# Side-Chain Substitutions in a Nanobody Designed Against a DUF4352 Protein

The starting design was a 112-residue nanobody (VHH) modelled against a DUF4352 domain-containing protein from Varibaculum. Every structure and every gain, loss or neutral effect described here was estimated by computation, not measured.

Target sequence: MRQADSRGGKAAAGDSKKSEKNADNSKLAIGKAVTLDNGLQVSVDSKTEKTDQVGDKYLLVTVTYINTGSEPVDYNEFDWKQTSDSGNMKDPEIPALDEEPLGDGSLKADGTVTGIVPVKPDAASISYFGNIIDKEAAATWLLK

Starting nanobody sequence: EVQLVESGGGLVQAGGSLRLSCVASGIIFDFDYMAWYRQPPGNERDWVATIRDGKPYYADSVKGRFTVSRDNAKNTLYLQMNSLEPEDTATYYCWDRDRRIWGQGTLVTVSS

A model of the two together, with the target as the first chain:
Amino acid sequence: MRQADSRGGKAAAGDSKKSEKNADNSKLAIGKAVTLDNGLQVSVDSKTEKTDQVGDKYLLVTVTYINTGSEPVDYNEFDWKQTSDSGNMKDPEIPALDEEPLGDGSLKADGTVTGIVPVKPDAASISYFGNIIDKEAAATWLLK
Amino acid sequence: EVQLVESGGGLVQAGGSLRLSCVASGIIFDFDYMAWYRQPPGNERDWVATIRDGKPYYADSVKGRFTVSRDNAKNTLYLQMNSLEPEDTATYYCWDRDRRIWGQGTLVTVSS
Repeated sequence: MRQADSRGGKAAAGDSKKSEKNADNSKLAIGKAVTLDNGLQVSVDSKTEKTDQVGDKYLLVTVTYINTGSEPVDYNEFDWKQTSDSGNMKDPEIPALDEEPLGDGSLKADGTVTGIVPVKPDAASISYFGNIIDKEAAATWLLK
Repeated sequence: EVQLVESGGGLVQAGGSLRLSCVASGIIFDFDYMAWYRQPPGNERDWVATIRDGKPYYADSVKGRFTVSRDNAKNTLYLQMNSLEPEDTATYYCWDRDRRIWGQGTLVTVSS
């Protein structure tokens, strides 16, 4: 008898009609983390409403990467996408704010980075698409 | 396919001036929201200035020194940069919000 994947249940492992058994990362609550097959842990930590300097409103989503793997991993704010109630998926917003966004860079083994991913104030969810190889979100967090 | 192309960057002494241009290629549309951002070497993107519905807005660090303007007939956004400081050294990017596109950037280096 085979137990669930010992590496945190990500789709990269497990077995048996594989597909949907590992998909419960599709409706995570804020505060939850996922661990990817390469040892990268990613979480959506909080959200904060903000009005930018030209008067537009945003939801600033705080995300954290913790690299528990053995190799450097890249991070990029544009690996994240927001989805509206109607199902439109878009890149993060670019507000007129002094707050630094997540940006991009390389995270060494045992490293941590936390940053802001701005989205529309009415975004229904935010999804992580790290490593462009797959067209499928690694995880999705509900923002409503 | 619309592209934004920045130009006018270069090396300048502290206290000097440069004017950056961002030319939009392709079909002419209303450009209701365009902006300048900059990325200093090794640092994150900073907001610099926005023109929205004809009104300019500025980050505190550039107020009084930089002026954003637009020539709709030429599909060109400008950034006039005066009284440049070494801290203004960055790659400057043009952003069009409606099309969600960036230019490729133009490097500004301000030496002391």

Residues are numbered sequentially along each chain, not by an antibody convention. The nanobody met the target with both its framework and its complementarity-determining regions (CDRs). Its Y33 in CDR1 and T50 and Y57 in CDR2 gathered around V54, in a target loop. Framework residues Y37, R45 and W102, together with W95 of CDR3, lay against I94 in a second target loop, and the nanobody's W47 rested on target Q53 and A96.

The surrounding target surface was largely acidic. The nanobody's R52 and R97 formed salt bridges with target D56, its R45 with E77, and its R100 with E93. Like charges also met, with nanobody D46, D60 and R100 close to target E100, D98 and K90, respectively.

## 1. R97L

Against the target, the R97L variant was predicted to perform far worse than the starting design. The CDR3 arginine had paired with D56 on a target strand, and with leucine in its place the complex could not be modelled reliably. Leucine offers a carboxylate neither charge nor a hydrogen bond, so the loss of that pairing was a likely cause. The starting design was retained.

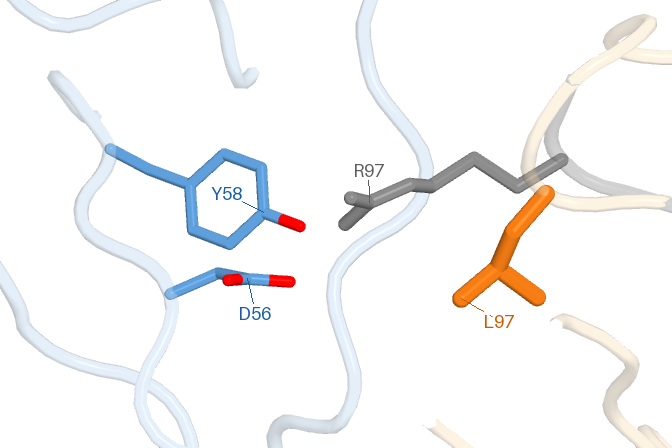
R97L overlaid on the earlier pose near target D56 and Y58, with the old side chain in gray, the new one in orange and target residues in blue. Throughout, dashed lines are the polar contacts of just the one model drawn; some don't hold up in repeat predictions, and the text doesn't count them.

## 2. R97M

For R97M, the predicted consequence was much poorer binding. Methionine preserves much of arginine's length and flexibility, but it cannot form the salt bridge to target D56, and again no dependable arrangement emerged. Reach without charge appeared insufficient at this position, and the variant was discarded.

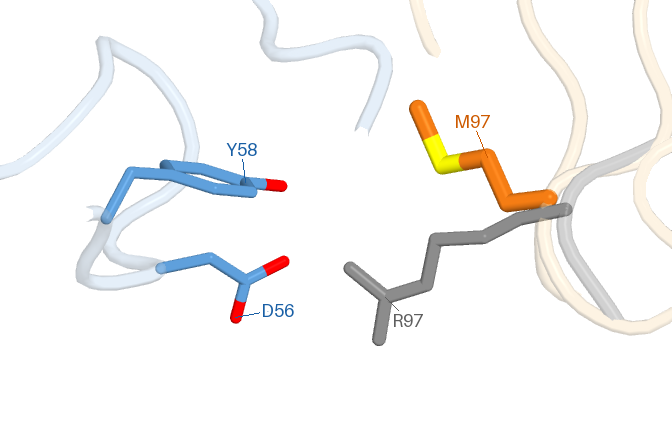
R97M overlaid on the earlier pose, beside target D56 and Y58.

## 3. Y33Q and T50A

When Y33Q and T50A were introduced together, predicted binding weakened. Both original side chains had touched target V54. In the variant the nanobody sat differently, with Q33 making no lasting contact and A50 lying against target I94 instead.

Removing an aromatic ring and shortening a threonine probably left the valine less well enclosed, although the two effects could not be separated. Neither substitution was kept.

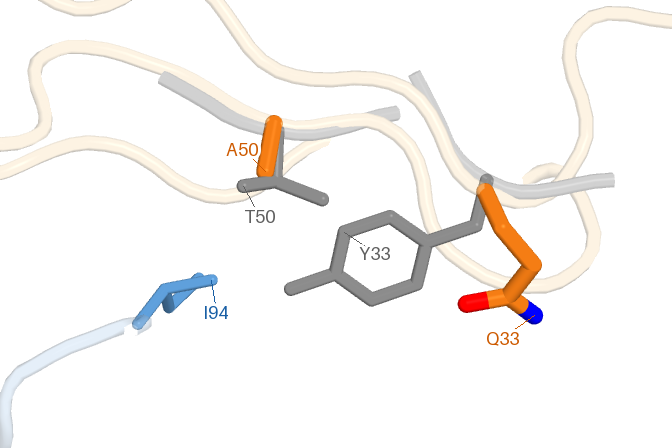
Y33Q and T50A with target I94, the old nanobody overlaid on the new pose.

## 4. W95F

The W95F variant was predicted to fare far worse than the starting design. The CDR3 tryptophan had lain against target I94, and with phenylalanine there the nanobody found no convincing placement. Phenylalanine is still aromatic but has a smaller face, which may have covered the isoleucine too poorly among these particular neighbours. W95 stayed.

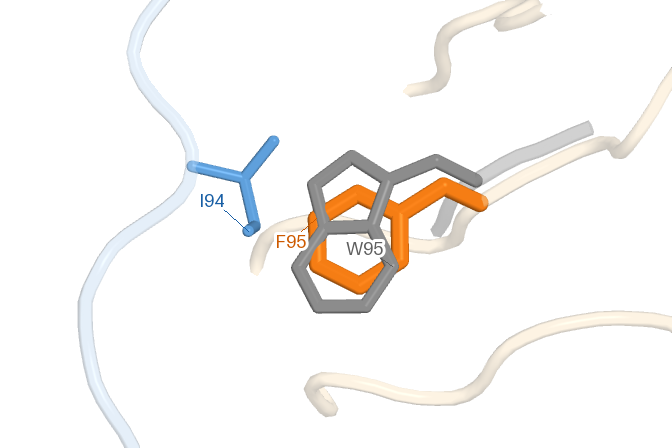
W95F beside target I94.

## 5. K55E

With K55E, predicted binding improved. Neither the original lysine nor the new glutamate at this CDR2 position made a persistent contact with the target, so the contacts did not explain the gain. Nor would simple charge attraction predict it, since the substitution made the nanobody more negative opposite an acidic surface. The variant became the best design so far.

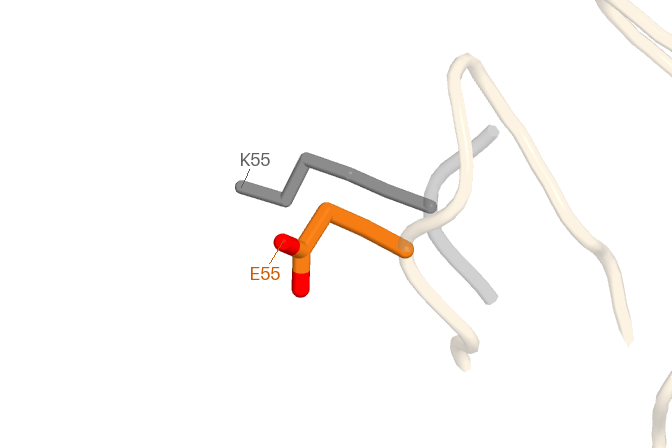
K55E, with no target residue close enough to be drawn.

## 6. Y57M and R97Y

Introducing Y57M and R97Y into the best design so far sharply weakened predicted binding. The first removed an aromatic ring from beside target V54, and the second removed a positive charge from beside target D56. No trustworthy model of the complex resulted.

Tyrosine can donate a hydrogen bond but cannot form arginine's salt bridge, which fitted the earlier losses at position 97. The change at position 57 could equally have been responsible, however. Both were dropped.

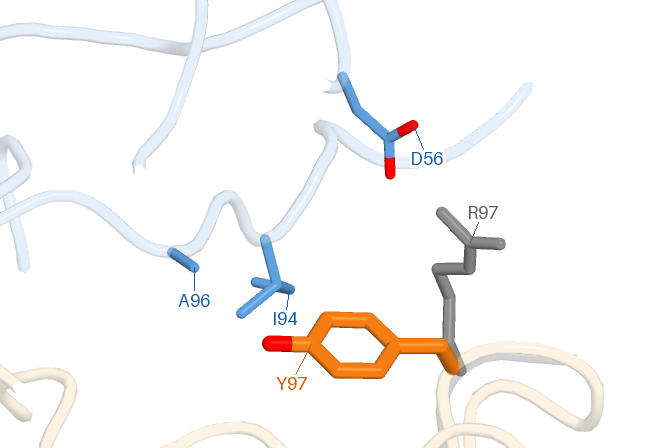
R97Y overlaid on the earlier pose, with target D56, I94 and A96.

## 7. R97K

Against the target, the R97K variant was predicted to outperform the best design so far. Lysine retained the salt bridge to target D56 and added a hydrogen bond to Y58, a nearby strand residue.

Unlike leucine and methionine, lysine preserved the positive charge, and its compact amino group may have fitted between these partners more readily than arginine's broad guanidinium group. R97K was carried forward with K55E.

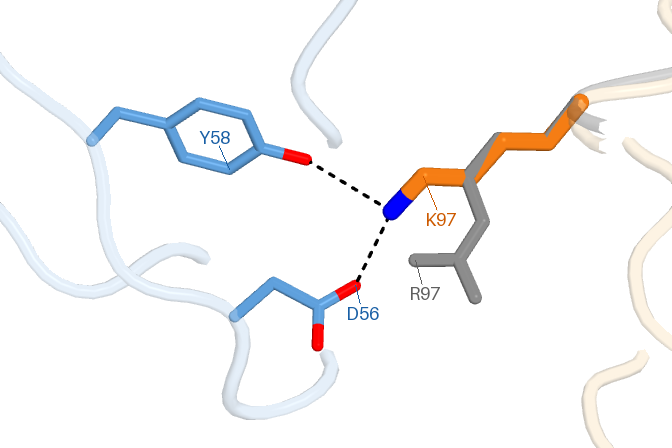
R97K with target D56 and Y58, the old nanobody overlaid on the new pose.

## 8. R52K

In the case of R52K, predicted binding held about level. Like the CDR2 arginine it replaced, lysine formed a salt bridge with target D56 and a hydrogen bond to the backbone of V54. It also rested against V54, while nanobody Y33 gained a hydrogen bond to D56.

Either basic residue seemed able to serve here, and the extra contacts brought no clear advantage. R52 was retained.

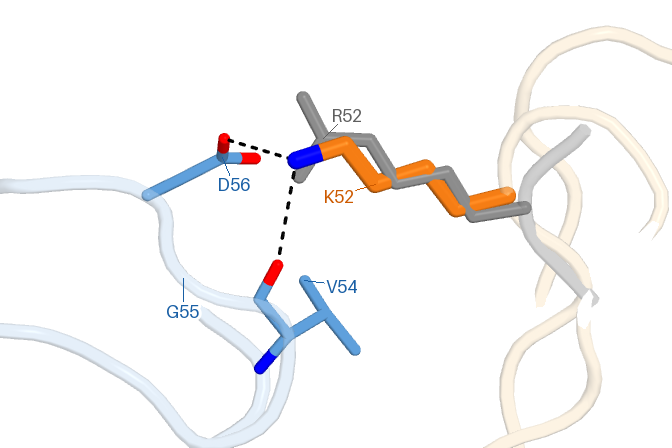
R52K beside target V54, G55 and D56.

## 9. T50D and R100H

When T50D and R100H were combined, predicted binding fell steeply, and the model settled on no reliable complex. Nanobody T50 had touched target V54, while R100 in CDR3 had hydrogen-bonded to the backbone of target D91 and P92 and paired with E93.

Aspartate would put a charge against a hydrophobic valine, and histidine is shorter than arginine and mostly uncharged at neutral pH. Either change could have been damaging, and neither was kept.

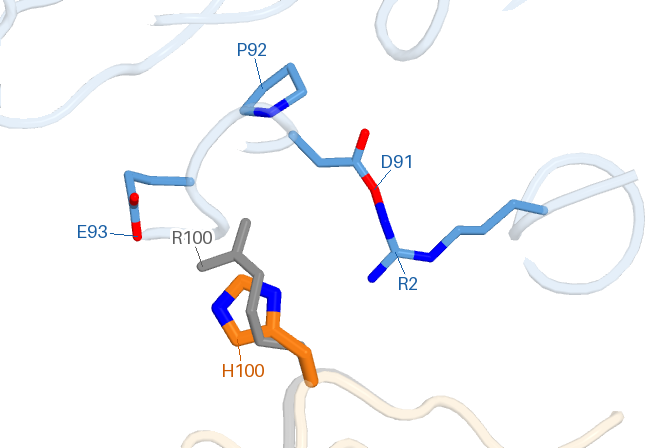
R100H overlaid on the earlier pose, near target D91, P92 and E93.

## 10. W95L

The W95L variant was computed to bind far less well than the best design so far. Leucine still touched target I94, as tryptophan had, but its neighbours rearranged. Nanobody K97 lost its salt bridge to target D56 and gained a hydrogen bond to the backbone of I94, while nanobody Y33 came against D56 and hydrogen-bonded to it.

Hydrophobic contact alone was apparently not enough, and a flat ring at position 95 may have helped to organize the surrounding side chains. The substitution was rejected.

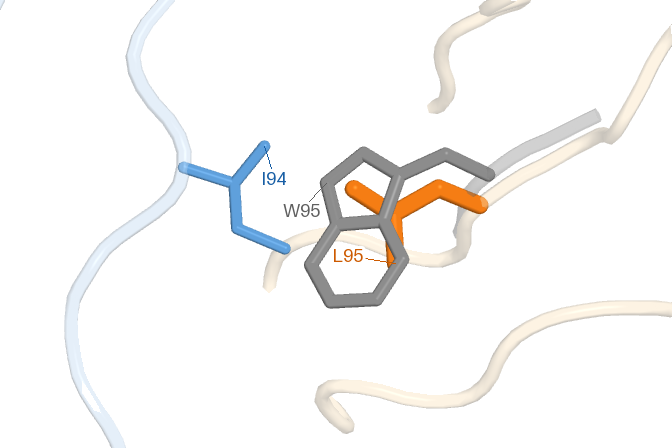
W95L beside target I94.

## 11. W95F and R100Y

For W95F together with R100Y, the prediction was improved binding. F95 kept the contact with target I94. Y100 gave up arginine's salt bridge to target E93 and its hydrogen bond to the D91 backbone, but kept the bond to the P92 backbone and laid its ring against D91 and I94.

Nanobody K97 switched its salt bridge from target D56 to E93. Nanobody Y33 gained a hydrogen bond to D56, and R52 lost its bond to the backbone of target V54.

W95F alone had fared badly in the starting design. Here the tyrosine may have supplied coverage of I94 that the smaller ring lacked, although the nanobody now also carried K55E and R97K. The gain could be assigned only to the pair, and both substitutions entered the best design so far.

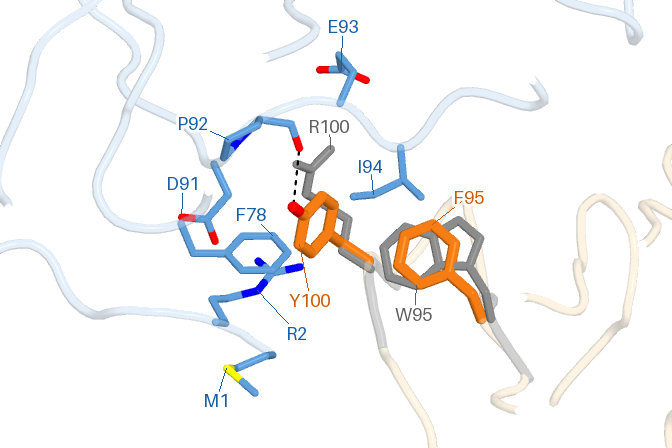
R100Y and W95F near target D91, P92, E93 and I94.

## 12. R52K and Y100R

Adding R52K and Y100R to the best design so far weakened predicted binding. K52 preserved arginine's contacts with target V54 and D56. R100 recovered its bond to the backbone of target D91 and its salt bridge to E93, but the tyrosine's packing against D91 and I94 disappeared, as did the bridge from nanobody K97 to E93.

Because R52K had earlier been neutral, position 100 was the likelier source of the loss. The pair was not adopted.

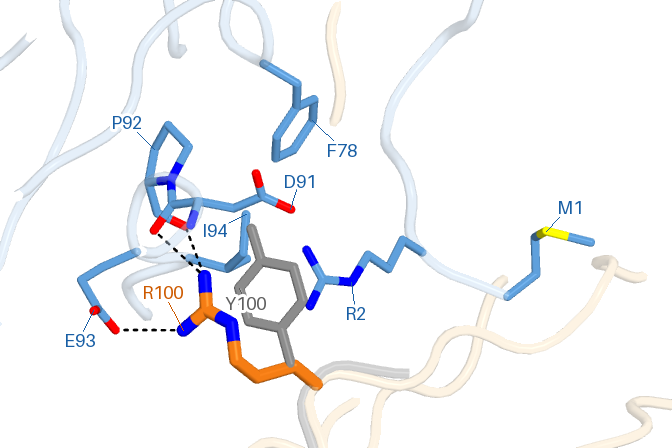
Y100R near target D91, P92, E93 and I94.

## 13. Y57T

Against the target, the Y57T variant was predicted to do far worse than the best design so far. The CDR2 tyrosine had rested against target V54, and with threonine the nanobody could not be placed with confidence. A short, branched side chain presumably could not stand in for the broad ring, even though it retained a hydroxyl group. Y57 was kept.

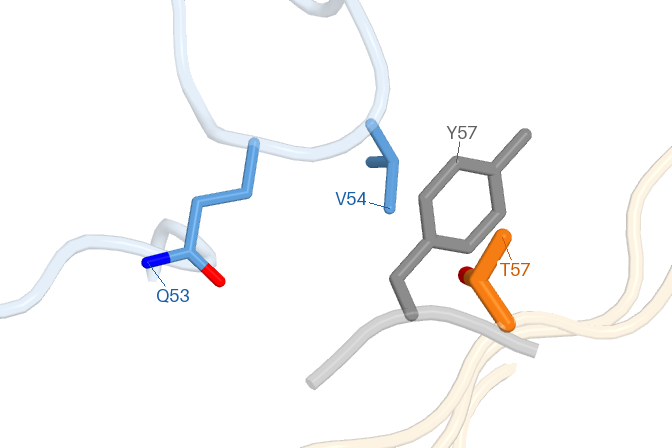
Y57T beside target Q53 and V54.

## 14. Y33Q and R52Y

With Y33Q and R52Y, predicted binding worsened greatly, and no credible complex was obtained. Both original residues had touched target V54 and engaged D56, Y33 through a hydrogen bond and R52 through a salt bridge.

The pair thus removed a ring from one position and a charge from the other, probably disturbing the hydrophobic and polar contacts together. Their separate contributions remained unknown, and the variant was set aside.

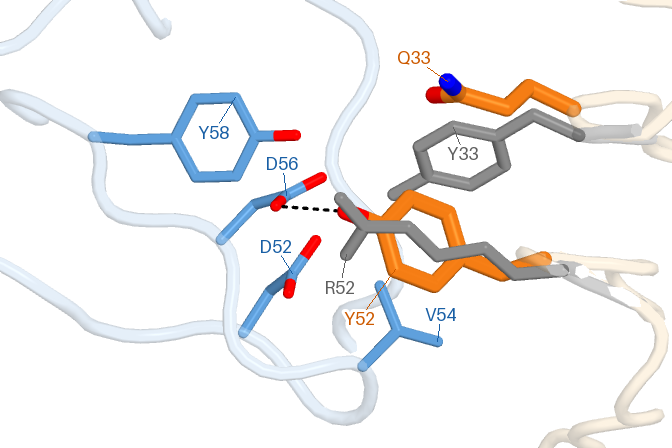
Y33Q and R52Y near target D52, V54, D56 and Y58.

## 15. Y57M

When Y57M was introduced alone, predicted binding was greatly weakened. The contact between tyrosine and target V54 gave way to a complex with no well-defined arrangement. Methionine is hydrophobic and longer than threonine, yet it did no better, which suggested that this site favored a rigid aromatic face.

Y57 was again retained. The result also cautioned against blaming R97Y alone for the loss in variant 6.

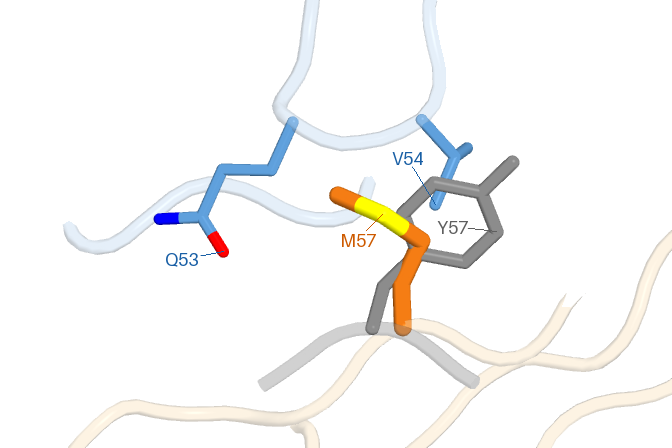
Y57M beside target Q53 and V54.

## 16. Y33V and K97W

The variant carrying Y33V and K97W was predicted to perform far worse than the best design so far, and its placement was uncertain. Valine could not reproduce the hydrogen bond from Y33 to target D56 and offered less surface to V54. Tryptophan put a bulky, neutral group where K97 had paired with target E93 and hydrogen-bonded to Y58.

The outcome fitted a preference for positive charge at position 97 but did not isolate it. Both substitutions were discarded.

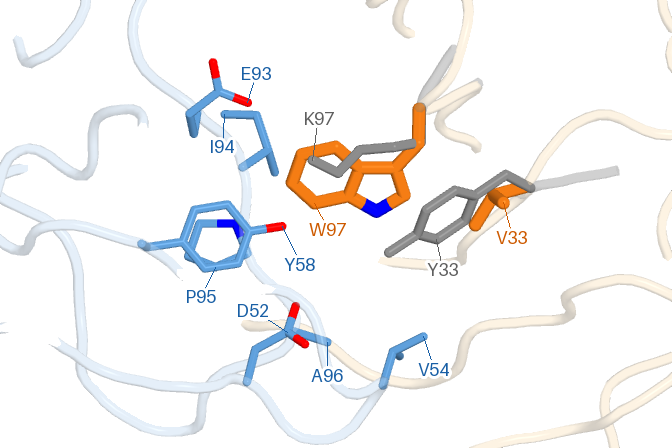
K97W and Y33V overlaid on the earlier pose, with target V54, Y58, E93 and I94.

## 17. Y100R

For Y100R on its own, predicted binding deteriorated sharply. Arginine kept the hydrogen bond to the backbone of target P92 and paired with E93, but it lost the ring's contacts with D91 and I94 and approached the like-charged target K90. Nanobody K97 again lost its bridge to E93, and new contacts between nanobody Y93 and target M1 did not compensate.

This variant isolated the value of Y100 alongside F95, and Y100 stayed. Tyrosine probably helped both by covering I94 and by leaving E93 available to K97. Why the loss exceeded that of variant 12 was unclear, although the approach to K90 may have contributed.

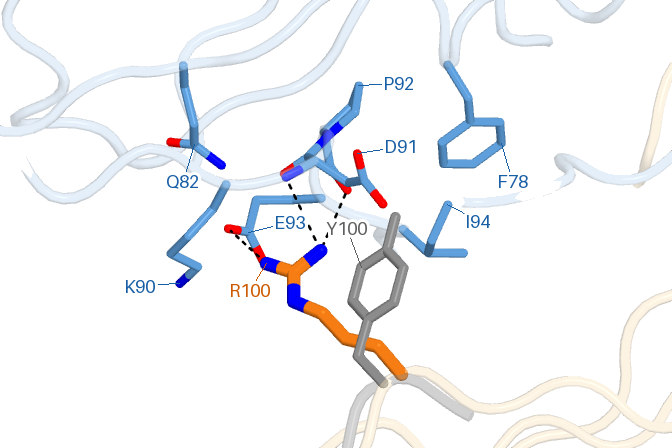
Y100R near target K90, D91, P92, E93 and I94.

## 18. F95I and Y100I

When F95I and Y100I were introduced together, predicted binding dropped severely, leaving no dependable model of the complex. Both rings had lain against target I94, and Y100 had also touched D91 and hydrogen-bonded to the P92 backbone.

Isoleucine preserved hydrophobicity but offered neither a flat face nor a hydroxyl group. The result echoed W95L, though the two changes could not be weighed separately. Neither was kept.

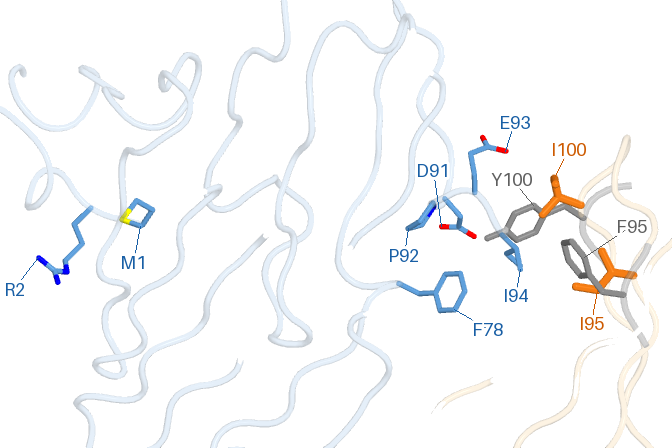
Y100I and F95I near target D91, P92, E93 and I94.

## The final design and what the target favored

The best design overall was variant 11, which carried K55E, W95F, R97K and R100Y. It was predicted to bind far better than the starting nanobody, and its interface was modelled with confidence.

Final nanobody sequence: EVQLVESGGGLVQAGGSLRLSCVASGIIFDFDYMAWYRQPPGNERDWVATIRDGEPYYADSVKGRFTVSRDNAKNTLYLQMNSLEPEDTATYYCFDKDRYIWGQGTLVTVSS

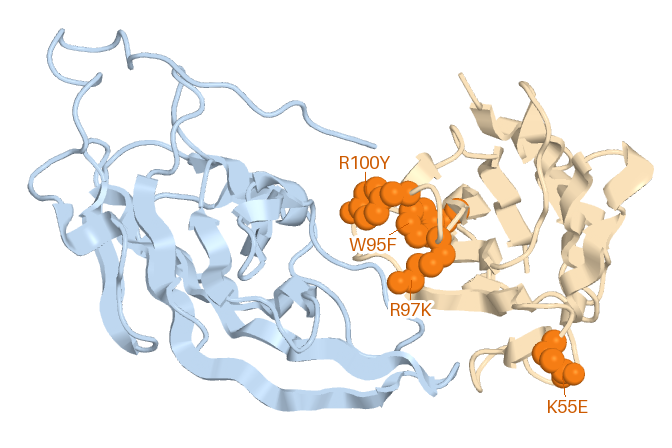
The final complex, with the target in pale blue, the nanobody in pale orange and the side chains that differ from the start as orange spheres.

The predictions favored aromatic side chains around the target's hydrophobic loop residues V54 and I94. At V54, nanobody Y57 had the clearest support, while Y33 and T50 were changed only in pairs, always with a loss. At I94, F95 worked in combination with Y100, whose hydroxyl could also bond to the target backbone. Framework residues Y37, R45, W47 and W102 completed the interface but were never varied.

The predictions also favored positive charges facing the target's acidic residues. Arginine or lysine served at nanobody position 52, opposite D56, and lysine did best at position 97, finally engaging target E93 and Y58. Glutamate was preferred to lysine at nanobody position 55 for reasons the contacts did not reveal.

The changes to avoid, on these predictions, were removing the charge at nanobody position 97, replacing the rings at 57 or 95 with nonaromatic side chains, and pairing F95 with arginine at 100 in place of tyrosine.